# Fitting a helical minibinder to an anti-sigma factor antagonist

The starting design is a 78-residue minibinder that rests its first and fifth helices against a mostly helical face of its target, an anti-sigma factor antagonist from a Spirochaetota bacterium.

Target sequence: MNIKHEIKDRVLIISIEGELISPQALDTDKHIIALIEKEKKERVIIDLTKVDFIDSTGLGILVTIRLYCKKNKILFATVGVNEKIKRTFTVTEMTSFLNIHDTIDKLL

Starting binder: SPSSISGEEFMSILRAFAESKNRRARAKAVRAAERMDRAEVREAISEISPEAGELVLKMDDETFRALVFIIRALGEEQ

Folding the sequences together gives this model.
């Protein structure tokens, strides 16, 4: 699993690649939160386009990042939920909570 | 603060639920989550971990809804 980021104006874009599952996903929330704290942007977008598999641990990690952003008045969105992981988000009704959009274009 | 618990506290609840060997309490938590009943979820989670149960009382409604959906998903992964 790899994490990359890009800054576009006032937006921090964080791209996750691979499998967002335990055990390799452990501490991913801490690493992403540290990055958010360092970059101090008003908006954070989590890009899941290249995530091949996500389990309930991975969902919990996204929730912790979302809660951090809410507490710190940082606008949060999620993009790139692909066909490989779509069912997990649908059955857990995470679309509204994680502010999920099909593409980043409508967020910029 | 819009959220009354931290992300670490939220993950501690999920870990307690997922790692629990108390199958009766886990099943009770899943059924309580299906009903969206905070008191029943708190009660079932407290049987697993009293500390985790207290956190259920402190979280806001949005966070509680997220917890419920993940508990239901974890119940299906058995």
């Amino acid at each position: 699993m790899n994490i990359k980021h890009e800054i576009k104006d006032r937006v921090l874009i964080i791209s996750i690649e691979g499998e967002l599952i335990s055990p390799q996903a452990l501490d991913t929330d801490k690493h992403i939160i540290a990055l958010i704290e360092k970059e101090k942007k008003e908006r954070v977008i989590i890009d899941l386009t290249k995530v091949d598999f996500i389990d309930s641990t991975g969902l919990g990690i996204l929730v912790t990042i979302r809660l951090y952003c809410k507490k710190n008045k940082i606008l949060f969105a999620t993009v790139g939920v692909n066909e490989k992981i779509k069912r997990t988000f649908t059955v857990t009704e995470m679309t509204s909570f994680l502010n999920i959009h099909d593409t980043i274009d409508k967020l910029l | 603060s819009p959220s009354s618990i931290s992300g670490e506290e939220f993950m501690s609840i999920l870990r307690a639920f997922a790692e629990s060997k108390n199958r009766r309490a886990r099943a009770k938590a899943v059924r309580a989550a299906e009903r969206m009943d905070r008191a029943e979820v708190r009660e079932a989670i407290s049987e697993i971990s009293p500390e985790a149960g207290e956190l259920v009382l402190k979280m806001d409604d949005e966070t509680f809804r997220a917890l419920v959906f993940i508990i239901r998903a974890l119940g299906e992964e058995q």

In the middle, binder Phe10, Ala66, Phe69 and Ile70 cover a hydrophobic patch that includes target Leu59, Val63, Leu67, Met94 and Phe97. At one edge, binder Asp60 and Glu62 form salt bridges with target Lys70; at the other, binder Glu77 hydrogen-bonds to target Ser56.

All structures and outcomes here come from computer prediction, with nothing measured at the bench. Each mutant makes its swaps in the baseline, meaning the best binder so far.

## The charged rim and the patch beside it

What happens with glutamate in place of Ser1, asparagine in place of Met11 and methionine in place of Glu62? The mutant ranks worse. Met11 lies against target Gly60 in the baseline, and Glu62 pairs with target Arg66 and Lys70. Losing either interaction could matter, but the mutant has no reliable placement to inspect.

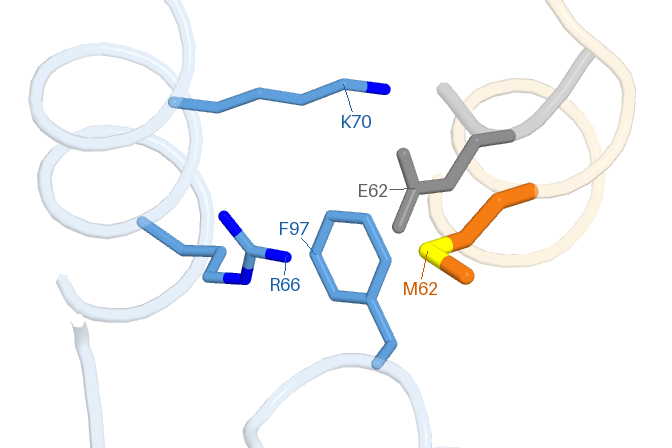
Methionine (orange) in place of Glu62 (gray), with target Arg66, Lys70 and Phe97 (blue). Throughout, dashed lines are the polar contacts of just the one model drawn; the description keeps to bonds found in a majority of the models.

How about histidine in place of Phe10, valine in place of Asp60 and proline in place of Glu77? Predicted affinity falls, and the binder's position becomes uncertain. The swaps put a more polar ring where Phe10 meets target Val63 and Leu67, and remove an acidic group from each edge.

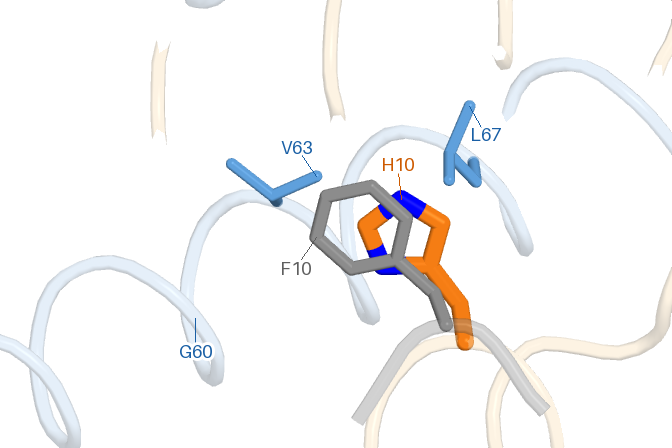
Histidine in place of Phe10, with target Gly60, Val63 and Leu67.

What comes of aspartate in place of Glu62 and asparagine in place of Ile70? This is a poorer predicted binder, with no dependable pose. Aspartate keeps the charge but has less reach, while polar asparagine probably suits target Leu59 less than isoleucine does.

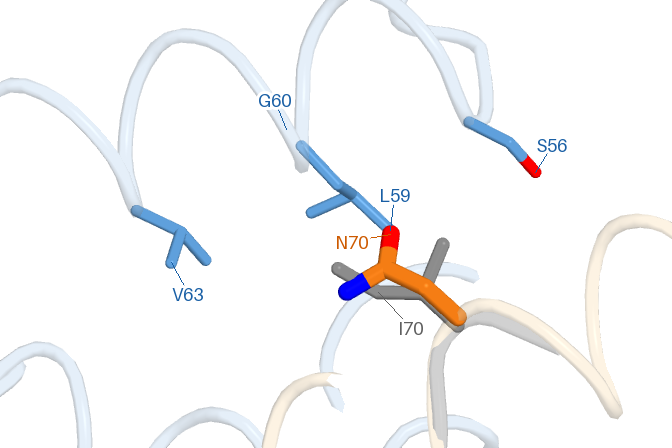
Asparagine in place of Ile70, overlaid on the baseline's pose, with target Ser56, Leu59, Gly60 and Val63.

## Around target Ser56

Does methionine in place of Leu74, with alanine in place of Glu76, make a difference? The modelled interface improves, and this becomes the baseline. Position 74 still touches target Ser56, and position 76 has no stable partner either way. The benefit may be indirect: binder Phe69 shifts from target Glu93 to Leu59, a better match for its ring, while binder Arg65 settles against Glu93.

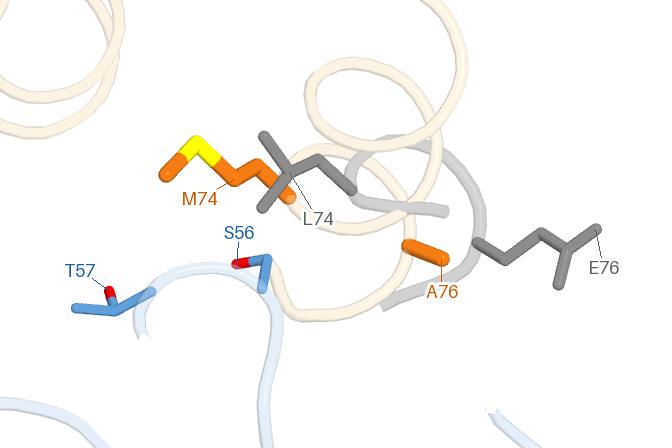
Methionine in place of Leu74 and alanine in place of Glu76, with target Ser56 and Thr57.

What about tyrosine in place of Ser6, methionine in place of Phe69 and histidine in place of Met74? The ranking is about level, so the baseline stays. Tyr6 leans on target Lys71 and His74 hydrogen-bonds to target Ser56, but position 69 trades target Leu59 and Met94 for Thr92. Gains and losses may cancel.

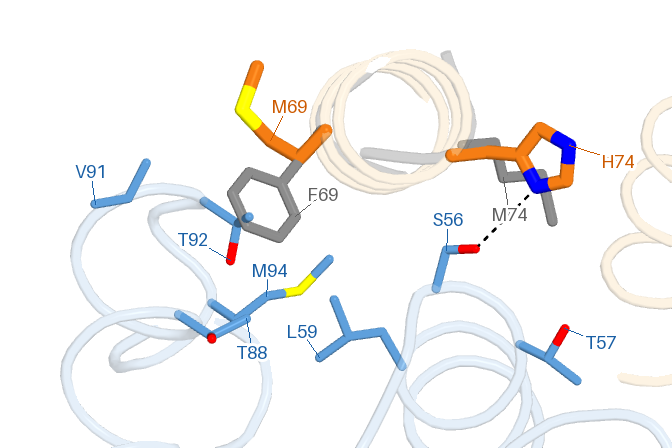
Methionine in place of Phe69 and histidine in place of Met74, with target Ser56, Leu59, Thr92 and Met94.

How do glutamate in place of Ser4 and methionine in place of Ala73 fare? Predicted affinity rises, and both swaps are kept. Where alanine only grazes target Ser56, the longer methionine lies across Asp55, Ser56 and Leu59. Filling that space seems the likelier cause, since Glu4 merely brushes target Lys70, though neither swap is tested alone.

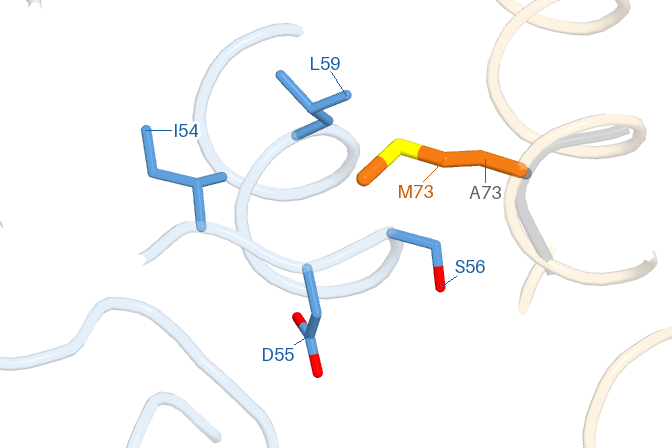
Methionine in place of Ala73, with target Ile54, Asp55, Ser56 and Leu59.

## Across the hydrophobic center

What do tryptophan in place of Ser1 and tyrosine in place of Met11 do? They are predicted to weaken binding. Trp1 finds no lasting partner, and Tyr11 gives up methionine's packing against target Gly60 and Ile61 for glancing contacts. A rigid ring may fit here less well than a flexible chain.

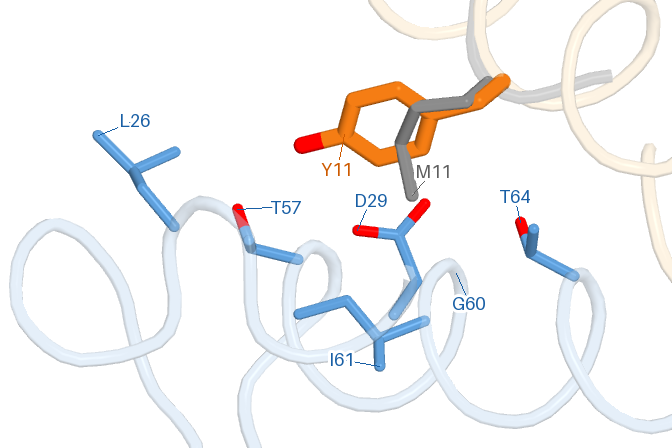
Tyrosine in place of Met11, with target Leu26, Thr57, Gly60, Ile61 and Thr64.

And glycine in place of Ser12, isoleucine in place of Ala66 and phenylalanine in place of the binder's Leu67? This mutant ranks far better and takes over as baseline. Ile66 retains alanine's contacts with target Val63 and Phe97 and adds Glu93 and Met94, plausibly filling a hydrophobic gap. The other swapped residues make no sustained contact but could adjust the helices. Binder Leu14 now reaches target Gly60, and binder Arg15 pairs with target Asp29.

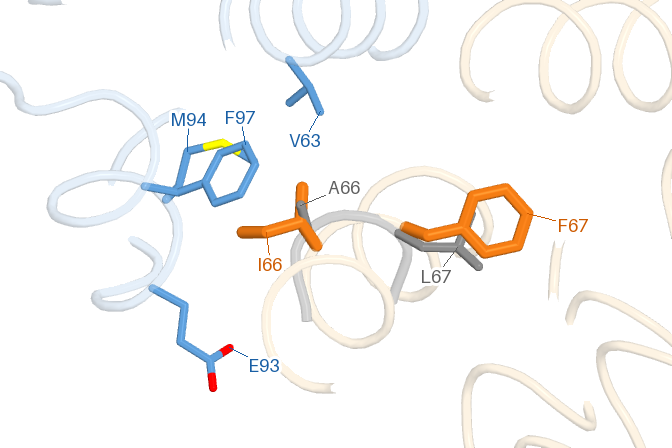
Isoleucine in place of Ala66 and phenylalanine in place of binder Leu67, with target Val63, Glu93, Met94 and Phe97.

Where do leucine in place of Ala18, arginine in place of Glu43 and isoleucine in place of Phe69 lead? To a better predicted binder, which is carried forward. Leu18 skims target Thr57, Arg43 stays out of the interface, and Ile69 keeps target Met94 while releasing Leu59 and Val91. Binder Ile70 gains target Val63, and Glu4 gains a backbone hydrogen bond to target Lys71, but the contacts offer no clear explanation.

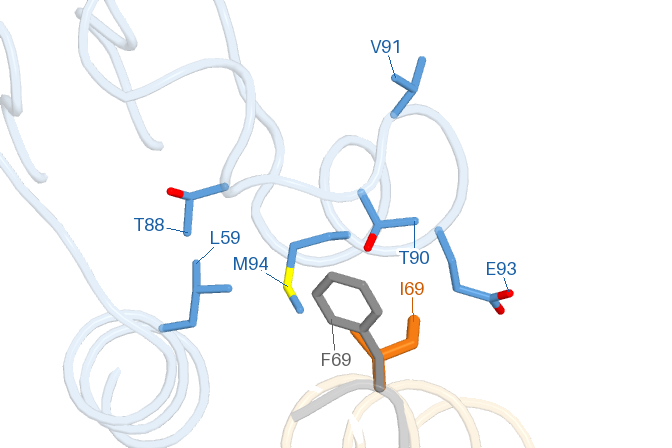
Isoleucine in place of Phe69, with target Leu59, Val91 and Met94.

What if phenylalanine goes in place of both Ile70 and Glu77? Predicted affinity falls steeply. Phe70 touches more of the target, adding Leu59 and Gly60, but Phe77 loses glutamate's hydrogen bonds to the side chain and backbone of target Ser56. That loss, crowding at position 70, or both could be responsible.

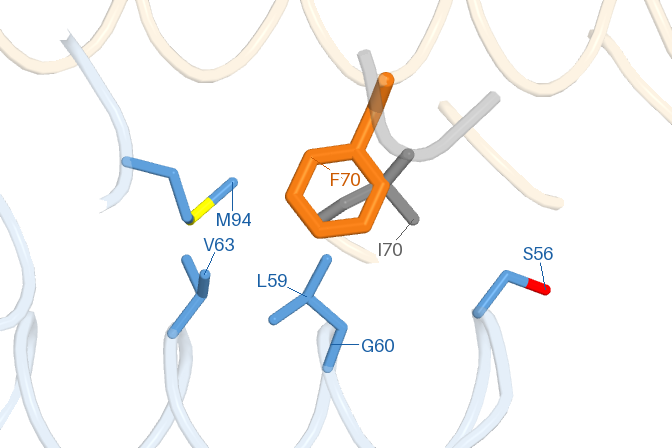
Phenylalanine in place of Ile70, with target Leu59, Gly60, Val63 and Met94.

## The flanks and the middle of helix 5

How does the binder take isoleucine in place of Leu18, glutamate in place of Asp60 and phenylalanine in place of Glu62? It ranks far worse and cannot be placed with confidence. In the baseline, Asp60 pairs with target Lys70 and Glu62 rests on target Phe97. Lengthening one acid and replacing the other with a ring may upset this edge.

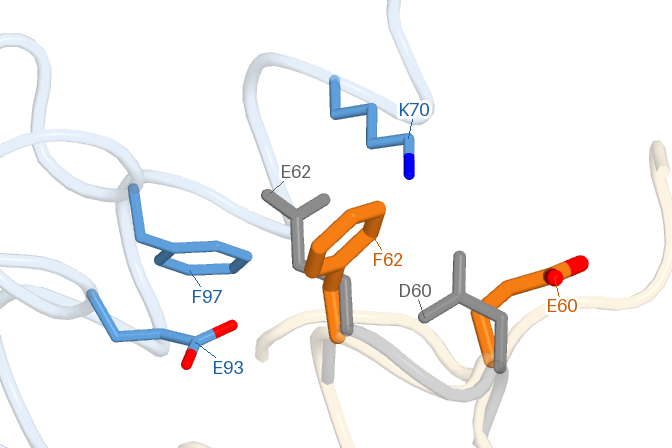
Phenylalanine in place of Glu62 and glutamate in place of Asp60, overlaid on the baseline's pose, with target Lys70, Glu93 and Phe97.

What follows from isoleucine in place of Leu14, phenylalanine in place of Leu18 and glutamine in place of Met74? The modelled interface deteriorates. Phe18 gains packing against target Ser56 and Thr57, and Gln74 still meets Ser56, but position 14 lets go of target Gly60. Glycine has no side chain, so covering it may depend on leucine's shape.

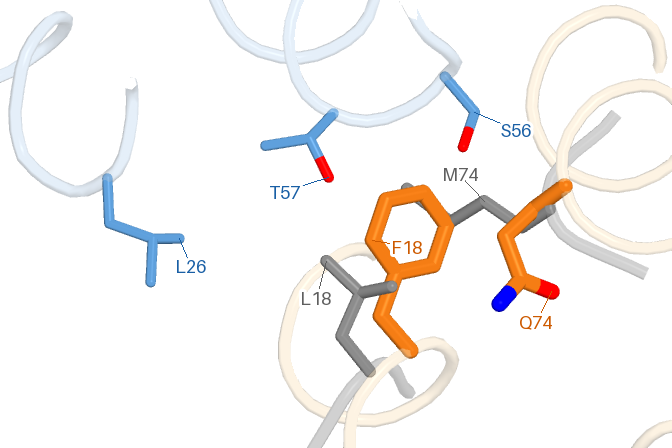
Phenylalanine in place of Leu18 and glutamine in place of Met74, with target Leu26, Ser56 and Thr57.

Do leucine in place of Ile69 and valine in place of Ile70 change anything? Predicted affinity is essentially unchanged, and neither is kept. Position 69 moves from target Met94 to Val91, while the shorter Val70 makes only light contact. These sites appear to tolerate modest changes among aliphatic side chains.

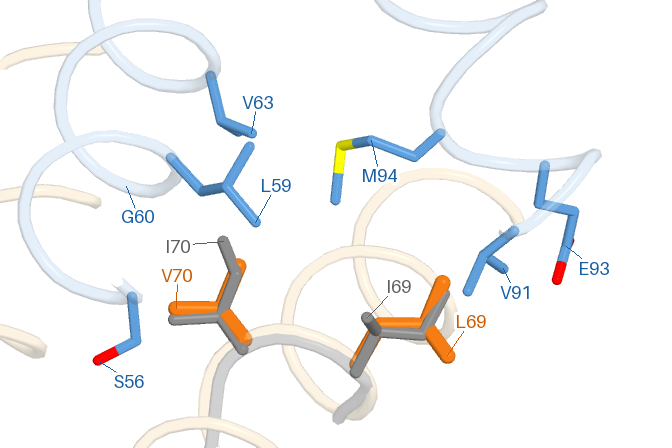
Valine in place of Ile70 and leucine in place of Ile69, with target Val63, Val91 and Met94.

What is the effect of arginine in place of Phe10, valine in place of Arg65 and arginine in place of Ile66? The result is a far poorer predicted binder with no trustworthy pose. Both new arginines replace residues covering target Val63, where burying a charge is probably costly. Valine also cannot maintain Arg65's salt bridge to target Glu93.

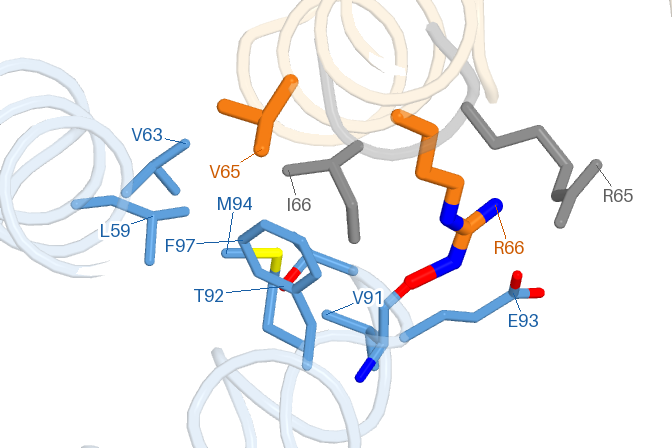
Arginine in place of Ile66 and valine in place of Arg65, with target Val63, Glu93, Met94 and Phe97.

## The polar borders

How does valine in place of Ser6 play out alongside glutamate in place of Arg15? The pair is predicted to weaken binding. Val6 meets target Lys71 and Glu15 pairs with target Lys30, but arginine's salt bridges to target Asp27 and Asp29 disappear. Glutamate also sits near Asp27, suggesting that this patch prefers a positive partner.

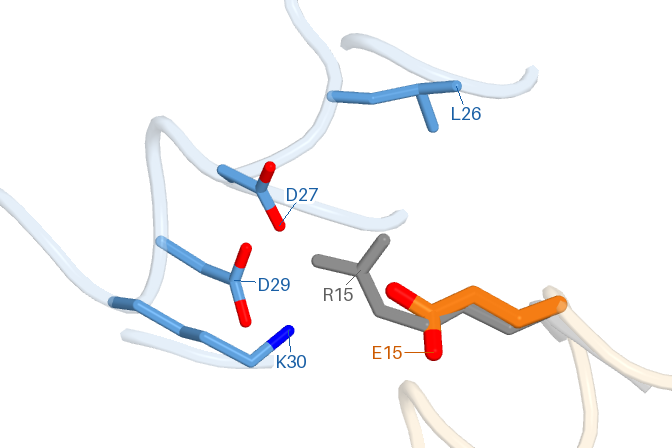
Glutamate in place of Arg15, with target Asp27, Asp29 and Lys30.

What about methionine in place of Arg65, glycine in place of Met74 and isoleucine in place of Glu77? The modelled interface deteriorates sharply. Met65 touches target Glu93 without a salt bridge, and Ile77 loses the hydrogen bonds to target Ser56. Gly74 makes a backbone hydrogen bond to that serine, but may loosen the helix.

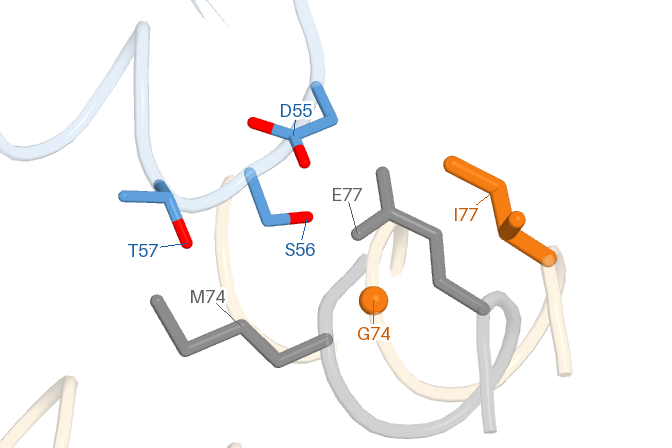
Isoleucine in place of Glu77 and glycine in place of Met74, with target Asp55, Ser56 and Thr57.

## The interface as a whole

The best design ranks far better than the start. It carries Glu4, Gly12, Leu18, Arg43, Ile66, Phe67, Ile69, Met73, Met74 and Ala76.

Its sequence: SPSEISGEEFMGILRAFLESKNRRARAKAVRAAERMDRAEVRRAISEISPEAGELVLKMDDETFRIFVIIIRMMGAEQ

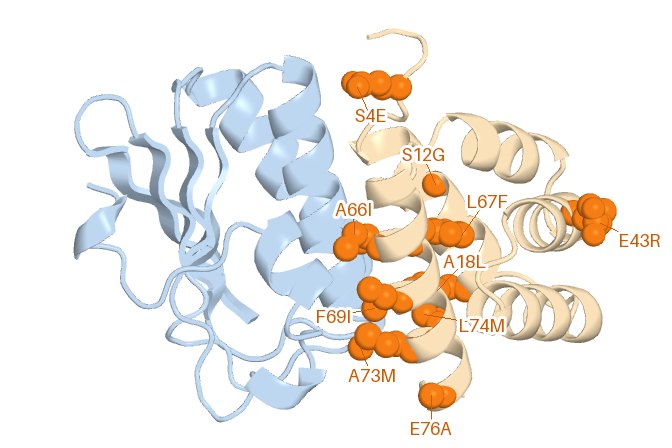
The final complex, with the target pale blue, the binder pale orange and side chains that differ from the start as orange spheres.

Because the swaps come in groups, preferences at single positions are inferences. The predictions favor a well-filled hydrophobic center: binder Phe10 over target Val63 and Leu67, Ile66 against target Met94 and Phe97, and medium-sized aliphatic side chains at binder positions 69 and 70. Binder Met11 and Leu14 cover the target helix around Gly60, while flexible Met73 and Met74 extend the packing to target Ser56.

Around that center they favor matched polar partners: binder Arg15 for target Asp27 and Asp29, binder Asp60 for target Lys70, binder Arg65 for target Glu93, and binder Glu77 for target Ser56. They argue against charged or polar residues at binder positions 10, 66 and 70, aromatic rings at 11 and 70, a reversed charge at 15, and replacing Glu62 or Glu77.